Mutating a nanobody against a MoaD/ThiS family protein

The target was a MoaD/ThiS family protein from Myxococcia.

Target sequence: MRVGFYATLRKIVGTKYVEFPFSEEPALRQVIDAVLLAYPELSDELLDESGEFSHRIHLMVDGRSSKWLPGGLDTVVTTDQTIEFFPAVAGG

Starting nanobody, numbered sequentially along the chain like the target: EVQLVESGGGLVQPGGSLRLSCAASGSILSIYIQAWYRQAPGKGRELVAGIFSSGIAEYADSVKGRFTISRDNAKNTLYLQMNSLRPEDTAVYYCAFIASSRSHPRGRTYWGQGTLVTVSS

Co-folded model of the target and the binder:
């Protein structure tokens, strides 16, 4: 599964795209967990004050925001999709 | 402030075992991920094993079946049982907690100082 990182997240990871292996099709929550395990330095950017995924980060599935998907972060994705983390740096 | 202290490293022969411990002190509010990483001389840091808040554990392929991650939530202590050690396991082992604390409620990664494991005959 290809996972992309933008802006400050890309600088922390050191590259735009990273391949993440999953033995079965993951939910978006599981993708977030795998990313944090691989790149623990992302924790300050990806987590909010309660330790939950920050609403200040857009999580995109093949270019569509996960907030418009019916299952939100529980949405199961396929290994041929591209998942992208994009910080919401301004305005909304 | 949160501090992590590793212990249990040392010199061991191939095929031997060691148990690493990582004790956290300070005002931890919640823990999201606890993990062990290692860094061999001249190499980058690599994941060894991690455990999520759910209790699910993940392992690097190179250590599956030989290493076991575990924790004692009451003591905020993380463990790594290392069995069937090989020379390629030689590295400095670091623990990390992704957690929120009283002084940093947003959450951040806390690192230990590292403990050396040397596997040599």
């Amino acid at each position: 599964m290809r996972v992309g990182f933008y802006a400050t997240l890309r600088k922390i990871v050191g590259t735009k795209y990273v391949e993440f292996p999953f033995s079965e099709e993951p939910a978006l929550r599981q993708v977030i967990d795998a990313v944090l395990l691989a790149y623990p330095e992302l924790s300050d950017e990806l987590l909010d004050e309660s330790g939950e995924f920050s609403h200040r980060i857009h999580l995109m599935v093949d270019g569509r925001s996960s907030k418009w998907l019916p299952g939100g972060l529980d949405t199961v994705v396929t290994t041929d999709q591209t998942i992208e983390f994009f910080p919401a740096v301004a305005g909304g | 402030e949160v501090q992590l202290v590793e212990s249990g490293g040392g010199l061991v022969q191939p095929g031997g075992s060691l148990r690493l411990s990582c004790a956290a002190s300070g005002s931890i509010l919640s823990i999201y991920i606890q993990a062990w990483y290692r860094q061999a001389p001249g190499k980058g840091r690599e994941l060894v094993a991690g455990i999520f808040s759910s209790g699910i554990a993940e392992y690097a392929d190179s250590v599956k079946g030989r290493f076991t991650i575990s924790r004692d939530n009451a003591k905020n202590t993380l463990y790594l049982q290392m069995n069937s050690l090989r020379p390629e396991d030689t590295a400095v082992y670091y623990c990390a907690f992704i957690a929120s604390s009283r002084s940093h409620p947003r959450g951040r990664t806390y690192w230990g100082q590292g403990t050396l494991v040397t596997v040599s005959s």

Nothing was measured: every structure and outcome here came from a computational prediction.

Once I98D was made in CDR3, the predicted interaction with the target was severely undermined. In the starting nanobody, which served as the template until a variant bettered it, I98 rested against target L36, P40 and S43. With aspartate, the nanobody could not be placed reliably on the target. A charge is costly to bury against leucine and proline, which probably accounted for some of the loss.

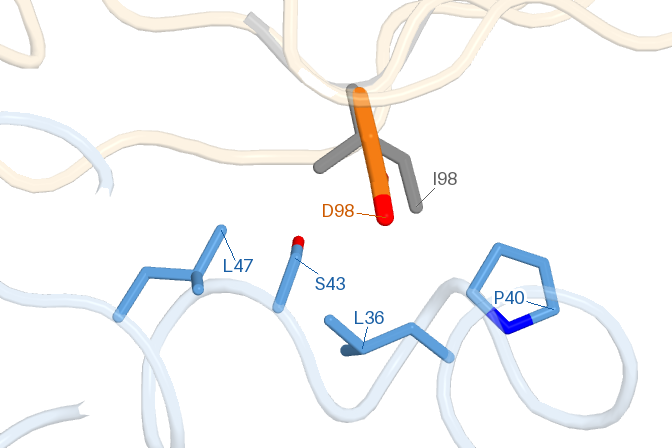
I98D laid onto the template's pose, with the old side chain gray, the new one orange and target L36, P40, S43 and L47 blue. In every panel, a dashed line is a polar contact in that particular model; the text goes by what most predictions agree on, which may be fewer bonds.

Next to the template, the R108P variant was predicted to bind far worse. This CDR3 arginine only grazed target S43, yet its replacement left the binding mode uncertain. So slight a contact hardly explained the drop. Proline restricts the backbone and lacks an amide hydrogen, so it may have distorted the loop.

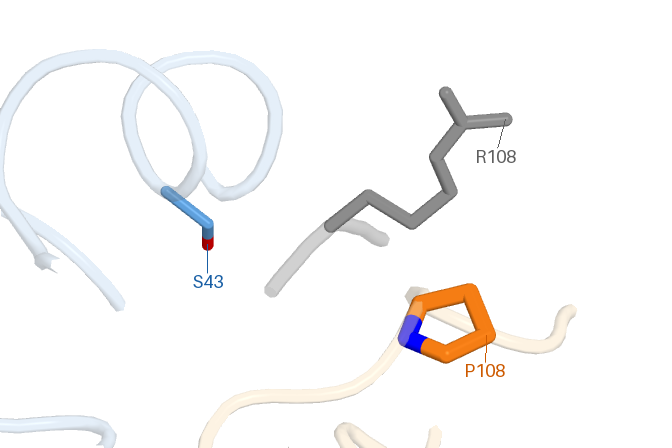
R108P beside target S43.

G50Y versus the template: much weaker predicted binding. G50, in CDR2, lay just within reach of target L37, and the tyrosine variant yielded no dependable complex. A glycine can provide room for its neighbours, and an aromatic ring here may have crowded the space that received the target's leucine.

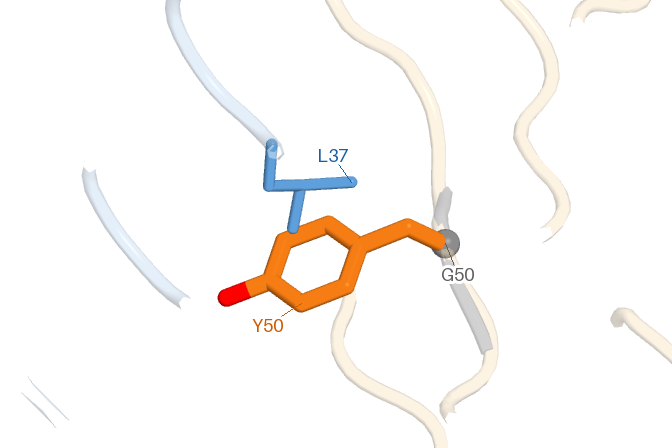
G50Y laid onto the template's pose, near target L37.

Following R106L, modelled binding was sharply reduced. The CDR3 arginine had formed a salt bridge with target D44, hydrogen-bonded to that residue's backbone and leaned on target E49. Leucine removed a positive charge close to target R56, but its side chain could make neither polar interaction, and no convincing arrangement emerged. On this acidic stretch, arginine's attractions apparently outweighed its repulsion.

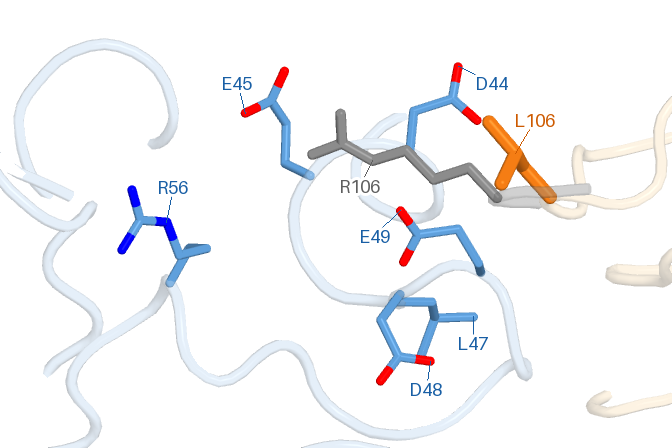
R106L with target D44, E45, L47, D48, E49 and R56.

Predicted binding under I98V was greatly impaired. Valine kept the hydrophobic, branched character of the isoleucine that met target L36, P40 and S43, but the nanobody's placement still became uncertain. That a side chain only one carbon smaller fared so poorly suggested that this site depended on reach as well as hydrophobicity.

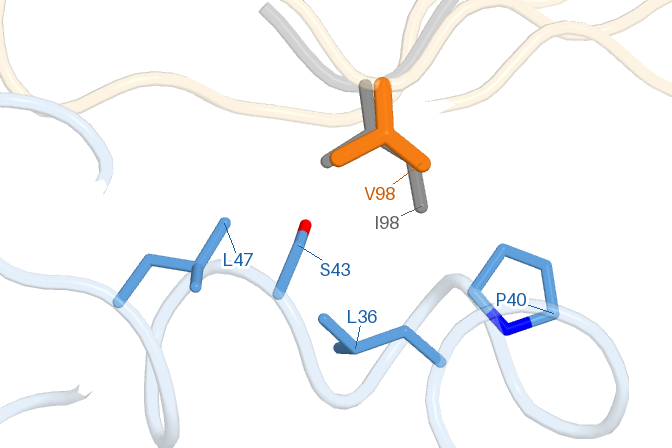
I98V with target L36, P40, S43 and L47.

Once R108H was made, the modelled interaction was strengthened. Where arginine had merely brushed target S43, histidine lay against target D44 and hydrogen-bonded to it. The compact ring seemed to hold a polar group at a useful distance from the aspartate, which the long, flexible arginine had not engaged. This variant became the template.

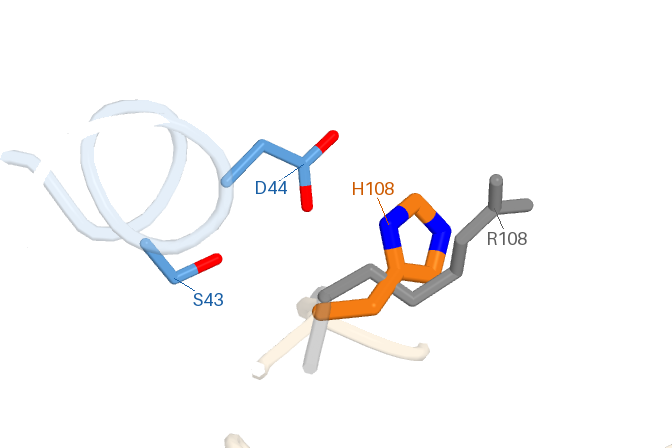
R108H beside target S43 and D44.

Next to the new template, the T109Y variant was expected to bind far worse. T109, in CDR3, sat against target P40 and hydrogen-bonded to its backbone, while also bonding to target S43 through both side chain and backbone. Tyrosine gave no reliable complex. It also carries a hydroxyl, but much farther from the main chain, probably too far to serve this close network.

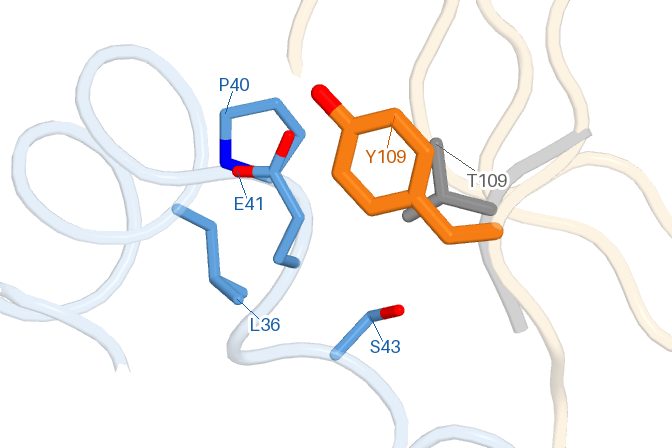
T109Y laid onto the template's pose, with target L36, P40, E41 and S43.

E58G versus the template: much weaker computed binding. The CDR2 glutamate had rested on target L37, whereas glycine kept no consistent contact. Even a charged side chain can cover a leucine with its hydrocarbon stem. Losing that cover, perhaps along with some backbone rigidity, could have caused the decline.

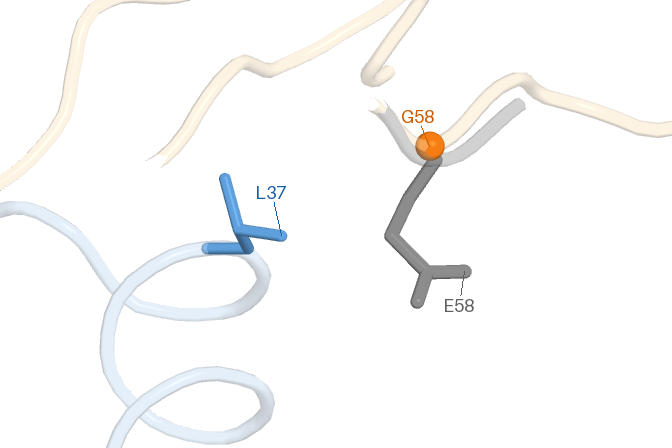
E58G beside target L37.

Following I33W, predicted binding fell steeply. This CDR1 isoleucine had fitted against L36 and L37 on a target helix, and with tryptophan the binding mode was unresolved. Both side chains are hydrophobic, so the likelier problem was shape, with the broad indole unable to occupy the same space.

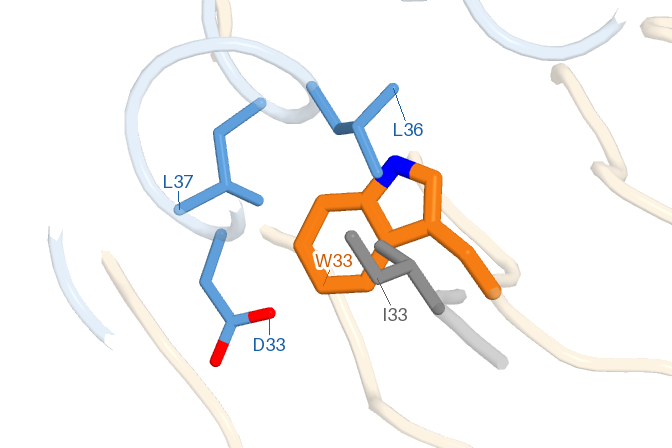
I33W with target D33, L36 and L37.

Modelled binding under I98E was badly impaired. In this template, I98 touched target P40 and S43, while the glutamate variant had no trustworthy placement. Being longer than aspartate did not rescue an acidic residue here. Together with the valine result, this pointed to a need for both nonpolar character and sufficient size.

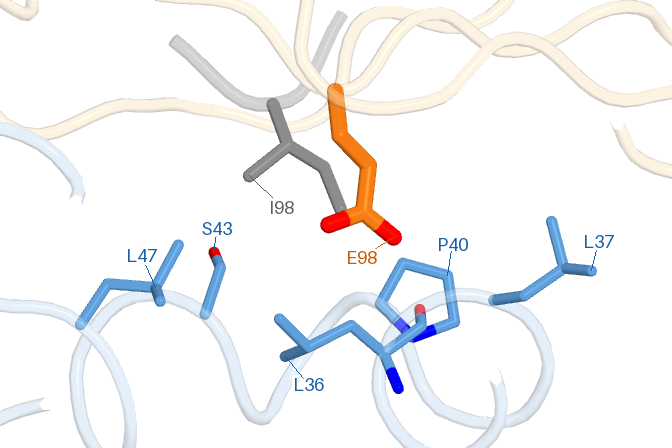
I98E with target L36, L37, P40, S43 and L47.

Once Y32R was made in CDR1, the predicted interaction grew stronger. Tyrosine's hydrogen bond to target D33 gave way to a salt bridge, and arginine also bonded to the backbone of target G51 while retaining the packing against target L36 and L47. Its long stem and charged tip appeared well matched to a hydrophobic patch with an acidic edge. Elsewhere, nanobody I33 gained contact with target D33, and nanobody R106 bonded to the backbone of target L47. Y32R joined R108H in the template.

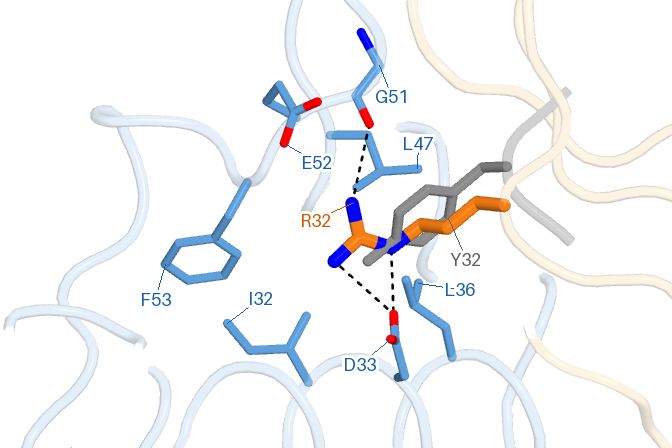
Y32R with target I32, D33, L36, L47, G51, E52 and F53.

Next to that template, the I56S variant was predicted to bind about equally well. Neither isoleucine nor serine made a lasting contact from this CDR2 position, which probably explained why a change in both size and polarity mattered so little. The template kept I56.

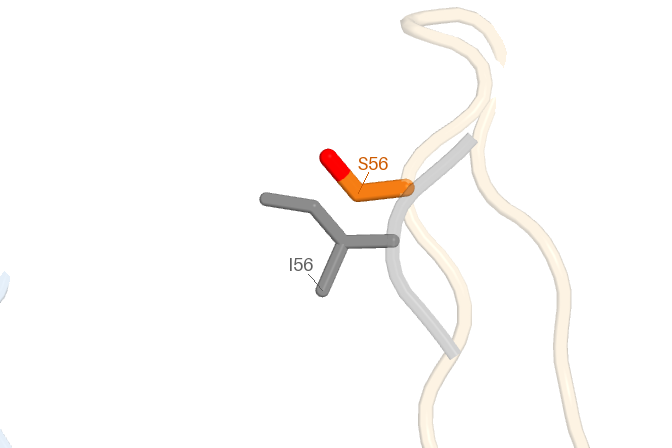
I56S, with no target residue close enough to be drawn.

G107A versus the template: roughly equivalent predicted binding. The CDR3 glycine had shared a backbone hydrogen bond with target D48, whereas alanine just skimmed target D44. Nanobody R106 lost its bonds to the backbones of target D44 and L47 and its contact with target D48. Meanwhile, nanobody H108 gained packing against target S43 and L47 and a bond from its own backbone to target D44. Gains and losses seemed to cancel, and the mutation was not retained.

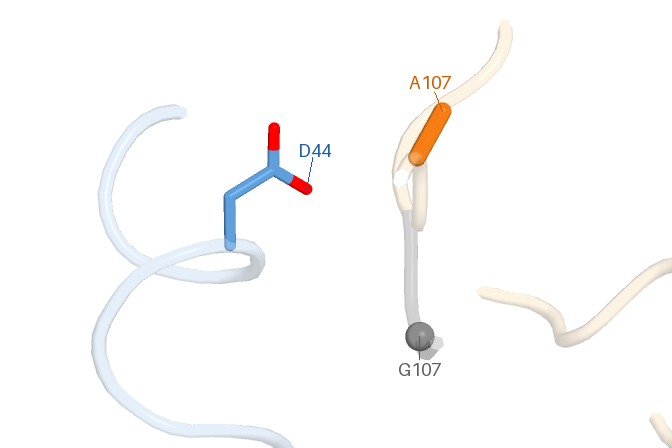
G107A near target D44, with the template laid onto the variant's pose.

Following A35L, computed binding was heavily reduced. The CDR1 alanine had only lightly touched target L37, and the leucine variant could not be positioned with any certainty. As with G50Y, enlarging a small residue beside that target leucine probably caused crowding. A light contact need not mean that there is space to fill.

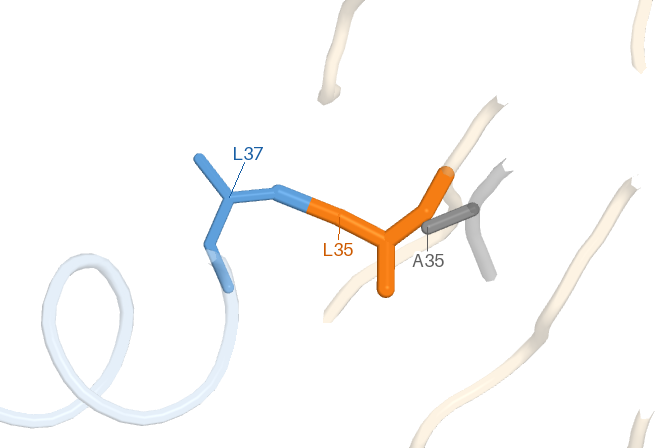
A35L beside target L37.

Predicted binding under S100T was improved. Serine at this CDR3 position had no persistent contact, but threonine settled against S50 in a target loop. The extra methyl group plausibly closed a small gap without giving up the hydroxyl. S100T was carried into the template alongside Y32R and R108H.

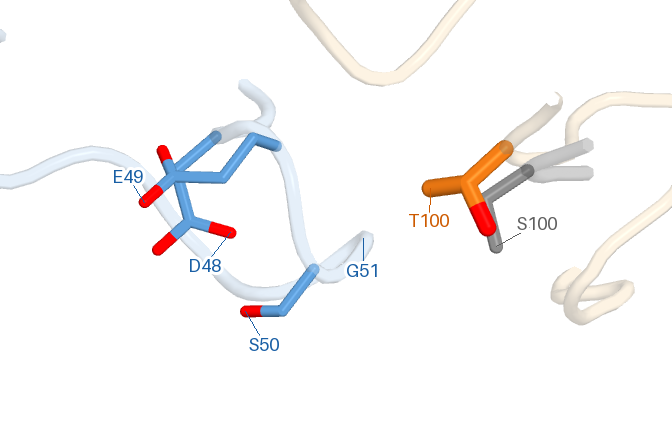
S100T with target D48, E49, S50 and G51.

Once I33L was made, the modelled interaction was greatly weakened. Isoleucine had contacted target D33 and L36, while leucine met target L36 and L37, and nanobody I98 picked up contact with target S43. This modest exchange did not explain so large a loss. Considered with I33W, it hinted that isoleucine's particular shape, branched close to the backbone, mattered here.

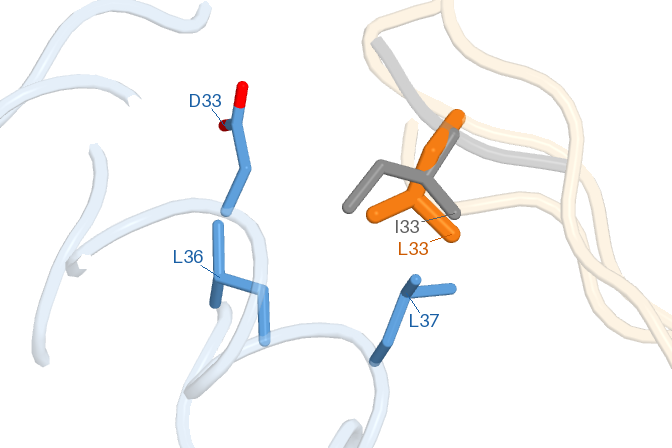
I33L with target D33, L36 and L37.

Next to the template, the H108Y variant was predicted to bind far worse. Histidine's side-chain bond and packing with target D44 disappeared. Tyrosine instead lay against target S43, L47 and G51, bonded to the backbones of target D48 and G51, and reached D44 through its own backbone. Nanobody I33 and E58 gained contact with target L37, and nanobody R102 formed a salt bridge with target D44.

However, nanobody R106 lost its bond to the backbone of target D44, though it also escaped the like charge of target R56, and nanobody G107 lost its backbone bond to target D48. The larger ring may have pushed CDR3 into a less favorable arrangement, but the contacts alone did not account for the outcome. The template kept H108.

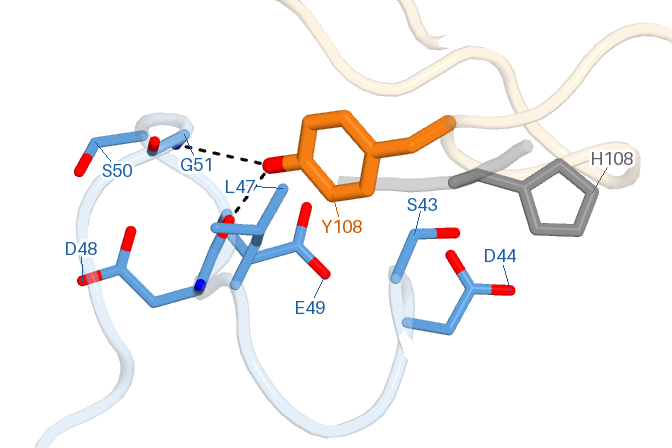
H108Y with target S43, D44, L47, D48, E49, S50 and G51.

The best design overall combined Y32R, S100T and R108H. It was predicted to bind far better than the starting nanobody, and its interface was modelled with confidence.

Final sequence: EVQLVESGGGLVQPGGSLRLSCAASGSILSIRIQAWYRQAPGKGRELVAGIFSSGIAEYADSVKGRFTISRDNAKNTLYLQMNSLRPEDTAVYYCAFIATSRSHPRGHTYWGQGTLVTVSS

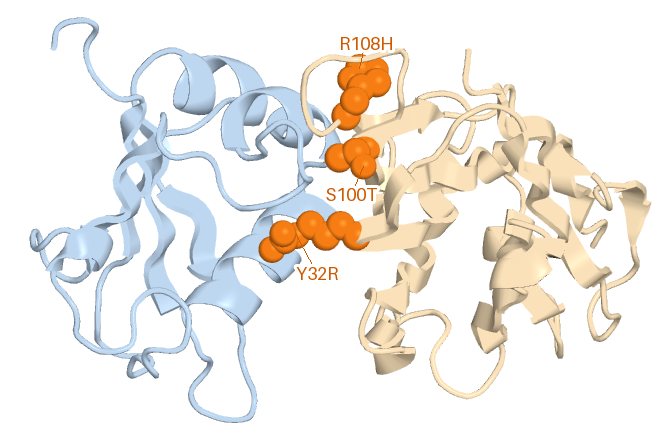
The final complex, with the target pale blue, the nanobody pale orange and the side chains changed by Y32R, S100T and R108H as orange spheres.

The predictions favored a closely fitted, largely hydrophobic surface over the target's helical L36, L37 and P40. Nanobody I33 and I98 were central, and isoleucine outperformed every replacement tried at either position. Nanobody F52 and framework Y37, L47 and W111 completed this surface, while framework R45 paired with target E41, although none of these was tested by mutation. Near target L37, the models preferred the nanobody's small A35 and G50 to bulkier residues, and E58 to glycine.

Around that patch, the predictions favored polar side chains of suitable reach: arginine at nanobody position 32 for target D33, arginine at 106 and histidine at 108 for the region around target D44, threonine at 109 for target P40 and S43, and threonine at 100 for target S50. Nanobody positions 56 and 107 tolerated the mutations tried. The changes to avoid, by these predictions, were an acidic or shorter residue at 98, a different shape at 33, extra bulk at 35, 50 or 109, glycine at 58, leucine at 106, and proline or tyrosine at 108, even where the replacement offered new contacts.